Designing an antibody Fv against the ATP synthase epsilon chain

The target is the ATP synthase epsilon chain of a Bacillota bacterium, or possibly one domain of it: MGSLRLRIVTPHQELLDDNVEMVILPGSEGELGVYPGHIPLVTTLRDGEIQAGKGEKERRFRVSGSWAKISSEQVIVLAREAELLDGVNR

The starting binder pairs heavy chain (HC) and light chain (LC) variable domains: VH: QVQLKESGPGLVAPSQSLSITCTVSGFSLTSYFVSWIRQPPGKGLEWLGVIFYNDVTAYNSAFLSRLSISKDNSKSQVFLKMNSLQTDDTAIYYCVREGNYDETVWGAGTTVTVSS VL: DVLMTQTPLSLPVSLGDQASISCRSSQSLDSDLSGAFLEWYLQKPGQSPQLLIYKGSNRASGVPDRFSGSGSGTDFTLKINRVEAEDLGLYYCFQNKHMPYTFGGGTKLEIK

Computed backbone of the complex, before any changes:
């Protein structure tokens, strides 16, 4: 239907604030796929990778010490440590 | 030079709402986040919630239904509101600046007593 | 919620003694990327808490080198090599990996 606003927030900067069609999160109990319309959820994330979108616009972030606040139109990831893995060898 | 100063009502009756203002100086609320932590008399510390520089909030689920945190960047103020107070909400309430690891600074705290 | 268990509850010492405080968490606090999401605080009488150790073992700015943090996983230790009178107060461990963030119950360091 719509898009999903994904924000990846670190202690001093927002690494990402963009619309994506979906995000895959490293949930504490397994991978968590989030699309627009997802029910509200606040959950701790495992250390691991976030996949923001898919296909050619896909970006990947490694995160640690993080959690997510999920709503129907927005996902906010708060990470103590994060780095963009997108664009290998950039 | 970084300072956080909490200002609250002191005494509040049961079932009423608590409002505490944290006034900060020496840093910008657009660059750091602020947590709220309380300490009941003779007891340990309890994390309540946080507001980030971009206005994202998160709350301890034990307080989720009655707690809100907001801020005004231009006034350098962070606000805590807690509804439906009971006597076990009596505590010292702290606002705490947070950032990267070694950037934590605590306010002096403000005592709130909930009593009829 | 992650339970944080501190021992001992009270630790009477003489000046110059070594002191050791234990913190055990109900879930691992390790990071796959670096260190552990475990902090130590000292609350002196009448004061707000102050950060001593972050990421399990790193001393905060201005903290004397007689303080050291160690441990991993679920077991962490704070050591004070030679206790001084200014070290008196309540010590707390704090985990900031799992929401909601939680504190240990505290350890009171008392000078005999």
């Amino acid at each position: 239907m719509g898009s999903l606003r994904l924000r990846i927030v670190t202690p001093h900067q927002e690494l990402l604030d963009d619309n994506v069609e979906m995000v895959i999160l490293p949930g504490s109990e397994g991978e968590l796929g989030v699309y627009p319309g997802h029910i509200p959820l606040v959950t701790t994330l495992r250390d691991g990778e976030i996949q923001a979108g898919k296909g050619e616009k896909e970006r990947r972030f490694r995160v640690s010490g993080s959690w997510a606040k999920i709503s129907s139109e927005q996902v906010i990831v708060l990470a103590r440590e994060a780095e963009l893995l997108d664009g290998v060898n950039r | 030079q970084v300072q956080l100063k909490e200002s609250g009502p002191g005494l509040v009756a049961p079932s009423q709402s608590l409002s505490i203002t944290c006034t900060v100086s020496g840093f910008s609320l657009t660059s750091y986040f602020v947590s709220w932590i309380r300490q009941p008399p003779g007891k340990g510390l309890e994390w309540l919630g946080v507001i980030f520089y971009n206005d994202v909030t998160a709350y301890n689920s034990a307080f989720l239904s009655r707690l809100s945190i907001s801020k005004d960047n231009s006034k350098s103020q962070v606000f805590l509101k807690m509804n439906s107070l009971q006597t076990d909400d009596t505590a010292i309430y702290y606002c705490v600046r947070e950032g990267n690891y070694d950037e934590t600074v605590w306010g002096a705290g403000t005592t709130v007593t909930v009593s009829s | 919620d992650v339970l944080m268990t501190q021992t001992p509850l009270s630790l009477p010492v003489s000046l110059g003694d070594q002191a050791s405080i234990s913190c055990r968490s109900s879930q691992s606090l390790d990071s796959d990327l670096s260190g552990a999401f475990l902090e130590w605080y000292l609350q002196k009488p009448g004061q707000s808490p102050q950060l001593l150790i972050y990421k399990g073992s790193n001393r905060a700015s201005g903290v004397p080198d007689r303080f050291s943090g160690s441990g991993s996983g679920t077991d962490f230790t704070l050591k004070i090599n030679r206790v001084e009178a200014e070290d008196l107060g309540l010590y707390y461990c704090f985990q900031n990996k799992h929401m909601p963030y939680t504190f240990g119950g505290g350890t009171k360091l008392e000078i005999k």

The site lies mostly on the target's strands and includes some loop residues. At the start, the HC meets the target's stretch from Val9 to Glu14, along with Trp67 and Leu78. The LC faces a more charged surface, with target Asp47, Arg62, Arg80 and Glu81 near Ser64 and Gly65.

Binder residues are marked HC or LC, and unmarked ones belong to the target. Numbering runs sequentially along each chain and follows no antibody scheme. Every structure and effect on binding here is a computed estimate, and none has been measured. Each variant is made from the current lead, which is initially the starting design.

Would LC phenylalanine 37 to valine be a gain or a loss for binding? A predicted loss. The phenylalanine ring in CDR-L1 lies against target Ser64, Gly65 and Arg80, whereas valine only grazes Arg80. Some contacts form elsewhere, but the salt bridge from LC Lys55 to Glu81 disappears. Valine is probably too small to cover this surface, and phenylalanine stays.

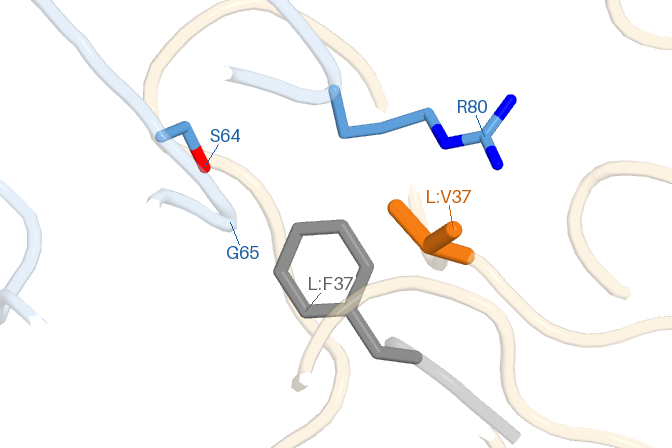
LC phenylalanine 37 (old side chain, gray) to valine (new side chain, orange), with target Ser64, Gly65 and Arg80 in blue. The close-ups each come from a single predicted structure, whose polar contacts are dashed; some don't hold up in repeat predictions, and the text doesn't count them.

Is HC asparagine 100 to serine likely to hurt the interaction? No, it is predicted to stay about the same. Asparagine in CDR-H3 rests against target His12, while the shorter serine scarcely reaches Pro11 and His12. The lost packing appears to be worth little, and the current lead is unchanged.

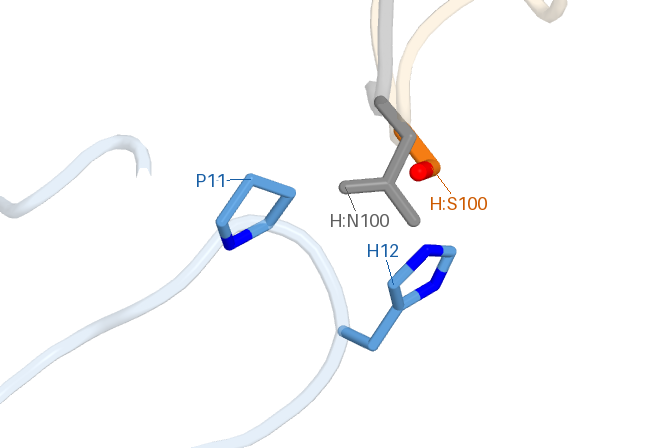
HC asparagine 100 to serine, beside target Pro11 and His12.

Is the LC serine 31 to phenylalanine variant predicted to bind more strongly? No, it is predicted to bind far more weakly. Serine hydrogen-bonds to target Ser64 from CDR-L1. The variant cannot be placed reliably on the target, so its contacts are unknown. A bulky ring without a hydroxyl plausibly suits this polar spot poorly, and serine remains.

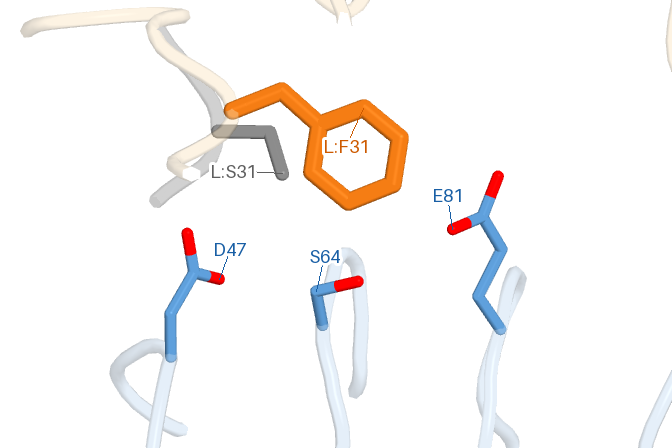
LC serine 31 to phenylalanine, with target Asp47, Ser64 and Glu81.

Good or bad for binding: HC tyrosine 101 to tryptophan? Neither, by prediction. Tyrosine hydrogen-bonds to target Glu81, while tryptophan only brushes Arg80 and Glu81. Backbone hydrogen bonds from LC Asn96 to Arg80 and from LC Met99 to Thr44 also go, but HC Asn100 and HC Glu103 gain contacts with His12. These shifts may cancel, and the mutation is not kept.

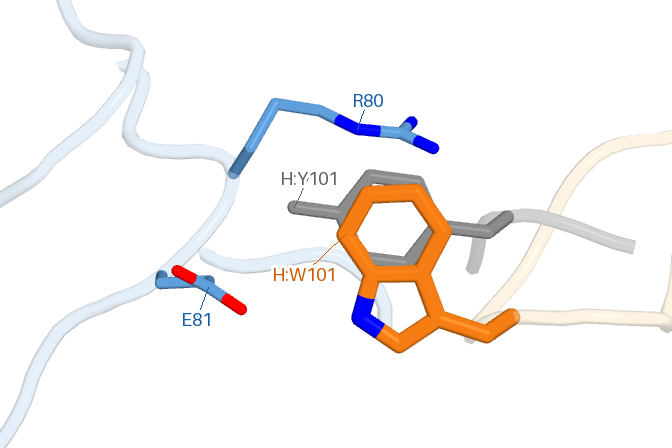
HC tyrosine 101 to tryptophan, near target Arg80 and Glu81.

Does the LC histidine 98 to glutamine variant lose affinity? No, it gains predicted affinity. Histidine in CDR-L3 hardly meets target Thr44, whereas glutamine settles against it, perhaps because a flexible polar side chain fits there more easily than a ring. The gain comes despite losing the backbone hydrogen bonds from LC Asn96 to Arg80 and from LC Met99 to Thr44. This variant becomes the current lead.

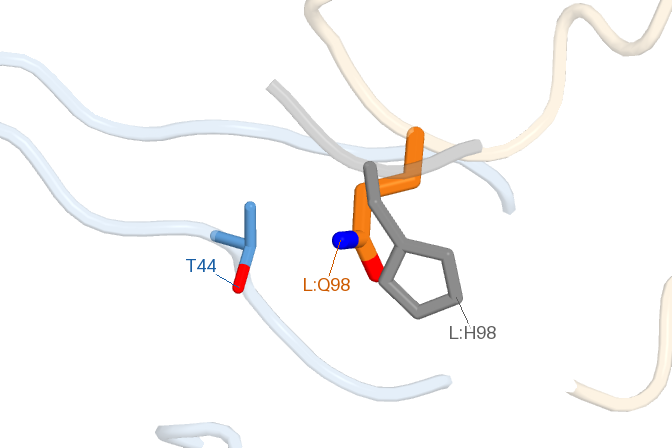
LC histidine 98 to glutamine, beside target Thr44.

Would HC tyrosine 53 to tryptophan be a gain or a loss? A loss in modelled binding. Tyrosine in CDR-H2 lies along target Val9 through Gln13 and hydrogen-bonds to the backbone of Thr10 and Gln13. Tryptophan gives up packing against Thr10 and Pro11, reaches Glu14, and bonds to the backbone of Thr10 and Pro11. The larger ring seems to match this turn less well, so tyrosine is retained.

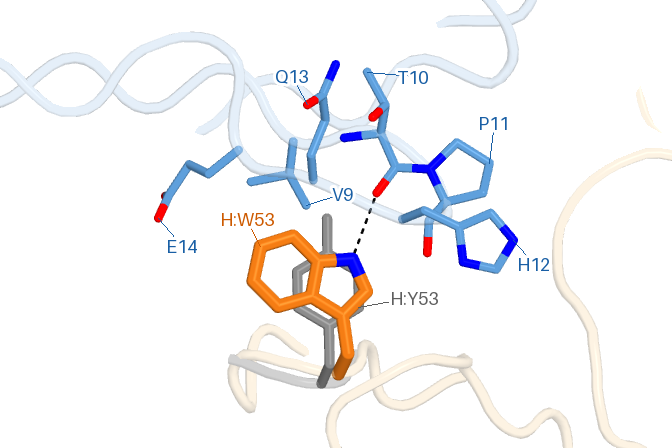
HC tyrosine 53 to tryptophan, along target Val9 through Glu14.

Is HC alanine 58 to isoleucine likely to hurt the interaction? Yes, it is expected to. Alanine sits against target Trp67, and isoleucine keeps that contact while adding Leu78. The contacts alone do not explain the decline, though the branched side chain may crowd a space that a methyl group already fills. Alanine stays.

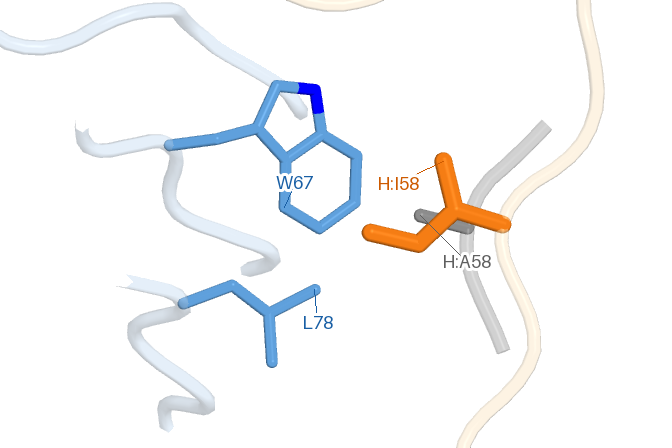
HC alanine 58 to isoleucine, with target Trp67 and Leu78.

Is the LC serine 31 to threonine variant predicted to bind more strongly? No, its computed binding is weaker. In the current lead, serine hydrogen-bonds to target Ser64 and Glu81, and threonine does the same. However, nearby LC Leu33 loses its packing against Ser64. The extra methyl group may nudge the loop, suggesting that size matters here as well as the hydroxyl. The variant is set aside.

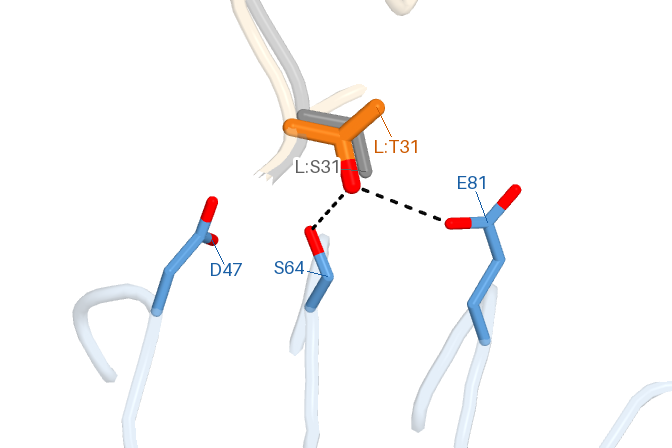
LC serine 31 to threonine, with target Asp47, Ser64 and Glu81.

Good or bad for binding: HC phenylalanine 33 to histidine? Bad, according to the prediction. Either ring in CDR-H1 rests on target Pro11, so no lost contact accounts for the result. Proline often stacks well on an aromatic face, and the smaller, more polar histidine may offer a poorer one. Phenylalanine is kept.

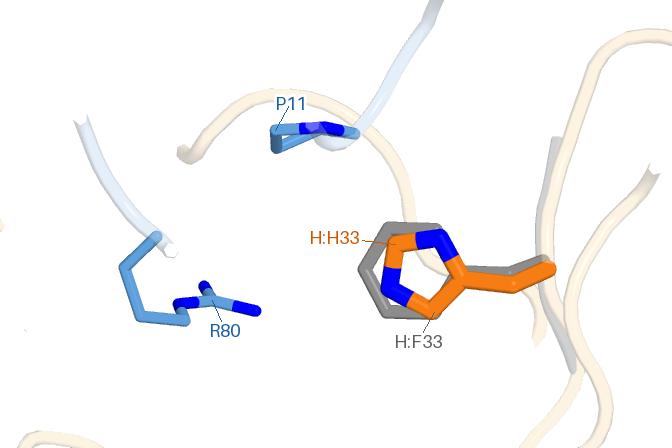
HC phenylalanine 33 to histidine, with target Pro11 and Arg80.

Does the HC glycine 99 to valine variant lose affinity? Yes, predicted affinity falls. Both residues only skim target Pro11 and His12, but with valine, His12 loses its hydrogen bonds to HC Ser31 and HC Glu103 and its packing with HC Tyr32. Glycine may allow a CDR-H3 shape that lets these residues gather around the histidine. The current lead stands.

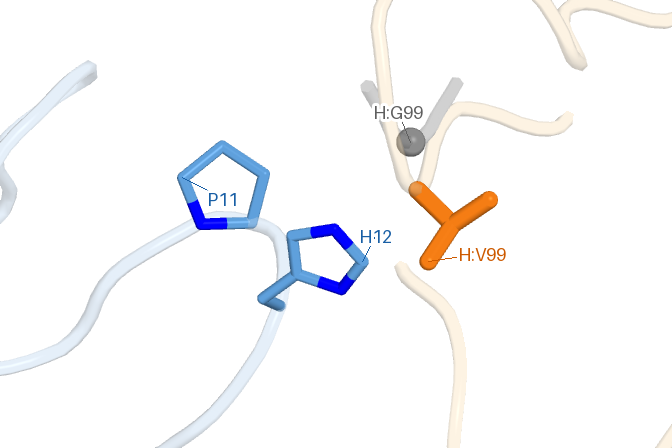
HC glycine 99 to valine, near target Pro11 and His12.

Would HC serine 31 to glycine be a gain or a loss? Neither one, as modelled. This CDR-H1 position hydrogen-bonds to target His12 through its own backbone, and glycine preserves that bond. The side chain therefore seems dispensable, but removing it brings no clear benefit and the mutation is not carried forward.

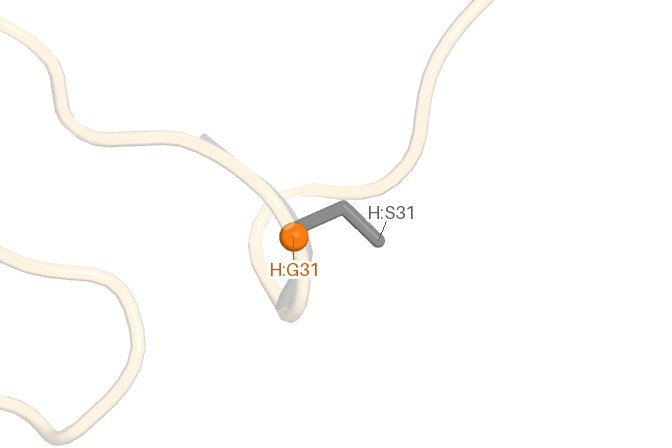
HC serine 31 to glycine, with no target residue close enough to be drawn.

Are LC aspartate 30 to glycine, LC leucine 33 to alanine and LC serine 34 to leucine together likely to hurt the interaction? Yes, the predicted harm is large. The aspartate's faint contact with target Asp47 vanishes, as does the original leucine's packing against Arg62, Ser64 and Glu81. At LC position 34, nonpolar contact with Glu81 replaces a hydrogen bond.

LC Lys97 gains a salt bridge to Asp47 and LC Gln98 meets Gly65, but His12 loses contacts with HC Ser31, HC Tyr32 and HC Glu103. Remodelling CDR-L1 apparently disturbs both chains' hold on the target. No single mutation can be blamed, and all three are dropped.

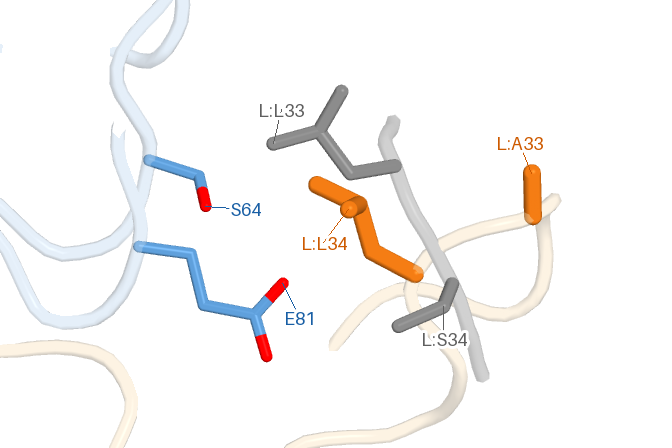
LC leucine 33 to alanine and LC serine 34 to leucine, with the old binder laid onto the new pose beside target Ser64 and Glu81.

Is the LC serine 31 to isoleucine variant predicted to bind more strongly? No, it is expected to bind much more weakly. Serine bonds to target Ser64 and Glu81, while the isoleucine variant yields no trustworthy arrangement of the complex. Together with phenylalanine and threonine, this suggests that extra bulk is costly here, especially without a hydroxyl. Serine again remains.

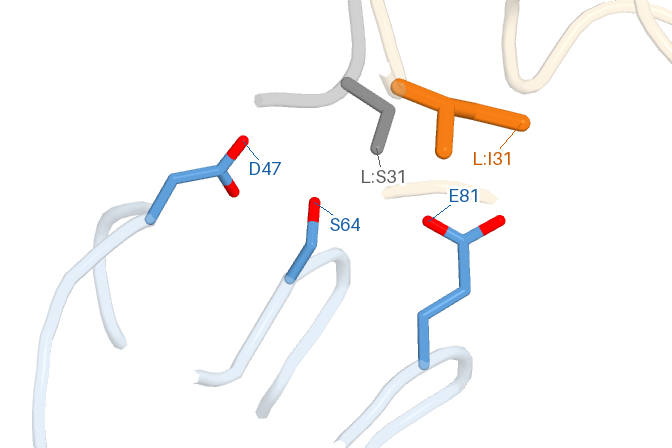
LC serine 31 to isoleucine, with the variant laid onto the earlier design's pose beside target Asp47, Ser64 and Glu81.

Good or bad for binding: LC leucine 33 to arginine? Good, by prediction. Leucine's packing against target Arg62, Ser64 and Glu81 gives way to a salt bridge with Glu81. Backbone hydrogen bonds also form from LC Asp32 to Glu81 and from LC Asn96 to Arg80.

In exchange, the negative charge of LC Asp32 comes close to Glu81, HC Glu98 loses a salt bridge to Arg80, and hydrogen bonds from HC Ser31 to His12 and from HC Tyr101 to Glu81 disappear. The new charge pairing and backbone bonds presumably outweigh these costs. This variant, which retains LC Gln98, becomes the current lead.

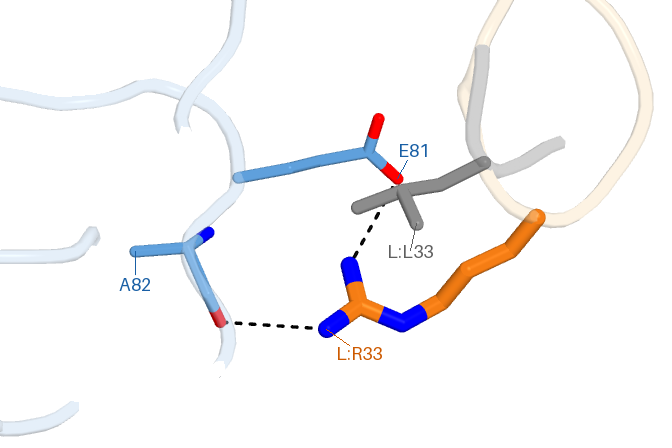
LC leucine 33 to arginine, with the old binder laid onto the new pose beside target Glu81 and Ala82.

Does the LC methionine 99 to proline variant lose affinity? Yes, predicted affinity drops sharply. Methionine now lies against target Leu78, whereas proline meets Trp67. LC Lys97 loses its salt bridge to Asp47 and its packing against Gly65, and LC Asp32 loses its backbone bond to Glu81, although the HC contacts lost with the arginine mutation return. Proline's rigid backbone may distort CDR-L3, and methionine stays.

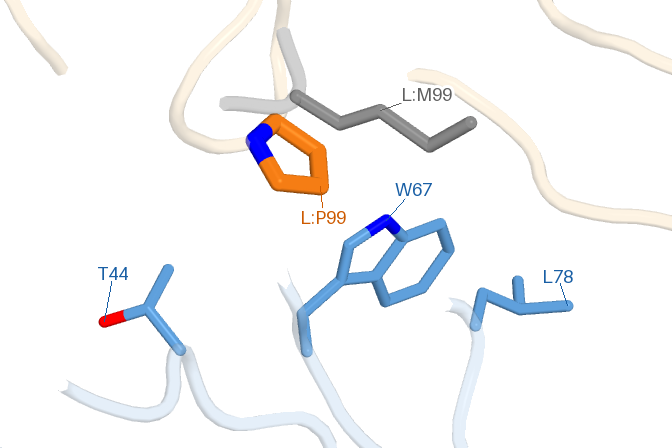
LC methionine 99 to proline, with target Thr44, Trp67 and Leu78.

Would LC asparagine 96 to isoleucine be a gain or a loss? A large predicted loss. A backbone hydrogen bond to target Arg80 is replaced by packing alone. LC Asp32 also loses its salt bridge to Arg62 and its backbone bond to Glu81, while the HC regains contacts with Arg80 and Glu81. Earlier variants shed the same bond to Arg80 without harm, so a likelier cause is the wider rearrangement, or a branched nonpolar group beside a charged one. Asparagine is retained.

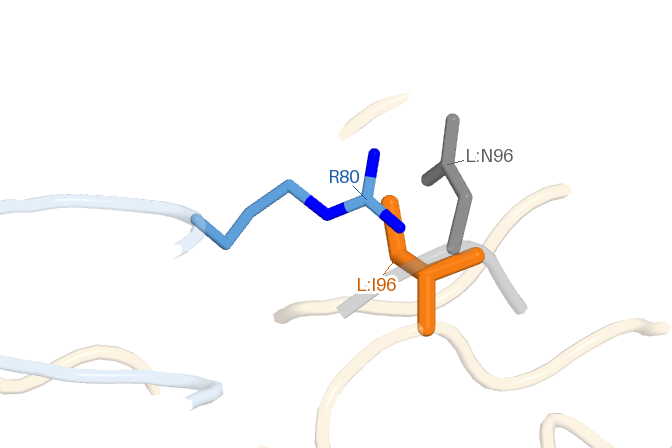
LC asparagine 96 to isoleucine, beside target Arg80.

Are HC asparagine 100 to glutamate, LC aspartate 32 to isoleucine and LC phenylalanine 37 to tryptophan together likely to hurt the interaction? No, they are predicted to help. The asparagine by now makes only glancing contact with target Pro11 and His12, whereas glutamate lies against His12 and hydrogen-bonds to it. Isoleucine gives up the aspartate's salt bridge to Arg62 but removes a like charge beside Glu81, packs against both residues and keeps the backbone bond to Glu81.

Tryptophan preserves the ring contact with Arg80 and Glu81 and adds a hydrogen bond to Glu81. Each change has a plausible benefit, but their contributions cannot be separated. All three enter the current lead.

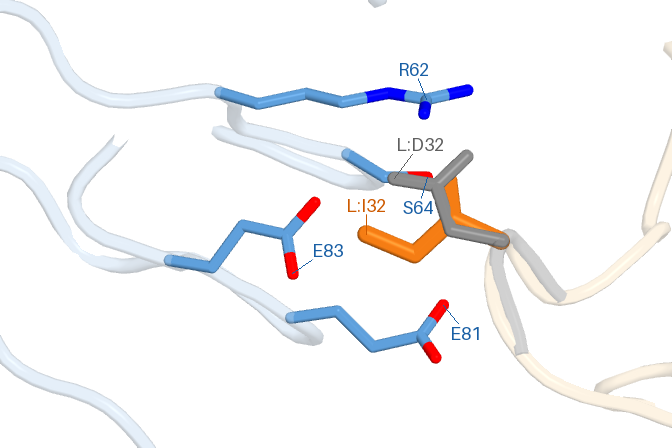
LC aspartate 32 to isoleucine, with target Arg62, Ser64, Glu81 and Glu83.

The best design overall carries HC Glu100, LC Ile32, LC Arg33, LC Trp37 and LC Gln98. It is predicted to bind far better than the starting design, and its interface is modelled with confidence.

Its sequence is: VH: QVQLKESGPGLVAPSQSLSITCTVSGFSLTSYFVSWIRQPPGKGLEWLGVIFYNDVTAYNSAFLSRLSISKDNSKSQVFLKMNSLQTDDTAIYYCVREGEYDETVWGAGTTVTVSS VL: DVLMTQTPLSLPVSLGDQASISCRSSQSLDSIRSGAWLEWYLQKPGQSPQLLIYKGSNRASGVPDRFSGSGSGTDFTLKINRVEAEDLGLYYCFQNKQMPYTFGGGTKLEIK

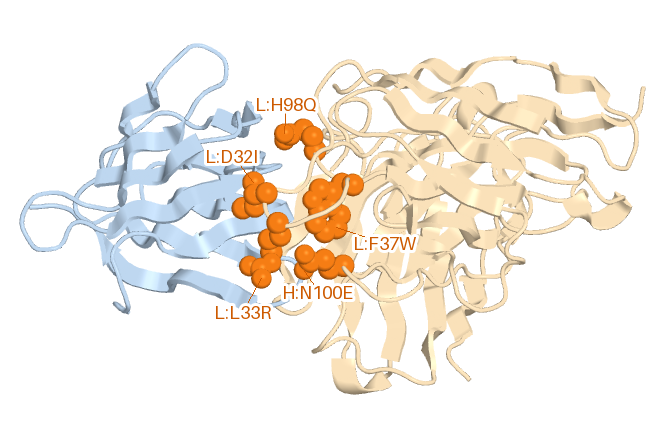
The whole final complex, with the target in pale blue, the binder in pale orange and side chains that differ from the start as orange spheres.

Around the target's Pro11 and His12 loop, the predictions favor HC Phe33 against the proline and HC Tyr53 along the backbone, with glycine at HC position 99 probably preserving the binder's loop shape. HC Glu100 supplies a polar partner for His12, as HC Asn54 does for Glu14. The hydrophobic surface of Val9, Trp67 and Leu78 is covered by HC Phe52, HC Val56, the small HC Ala58 and the flexible LC Met99.

Around target Arg80 and Glu81, the predictions favor a small hydroxyl side chain at LC position 31, a large aromatic one at LC position 37 and asparagine at LC position 96. Uncharged LC Ile32 is favored as part of a combination. Arginine is favored at LC position 33, although its salt bridge is not among the final design's contacts. LC Lys97 pairs with Asp47, and the flexible, polar LC Gln98 ends up against Gly65 and bonded to the backbone of Ser66.

The predictions argue against extra bulk at LC position 31 and HC positions 53, 58 and 99, a polar ring at HC position 33 and a small side chain at LC position 37. They also disfavor isoleucine at LC position 96, proline at LC position 99 and stripping several CDR-L1 contacts at once. Above all, they favor giving Glu81 hydrogen-bonding partners while keeping the small residues that appear to let the binder's loops sit close.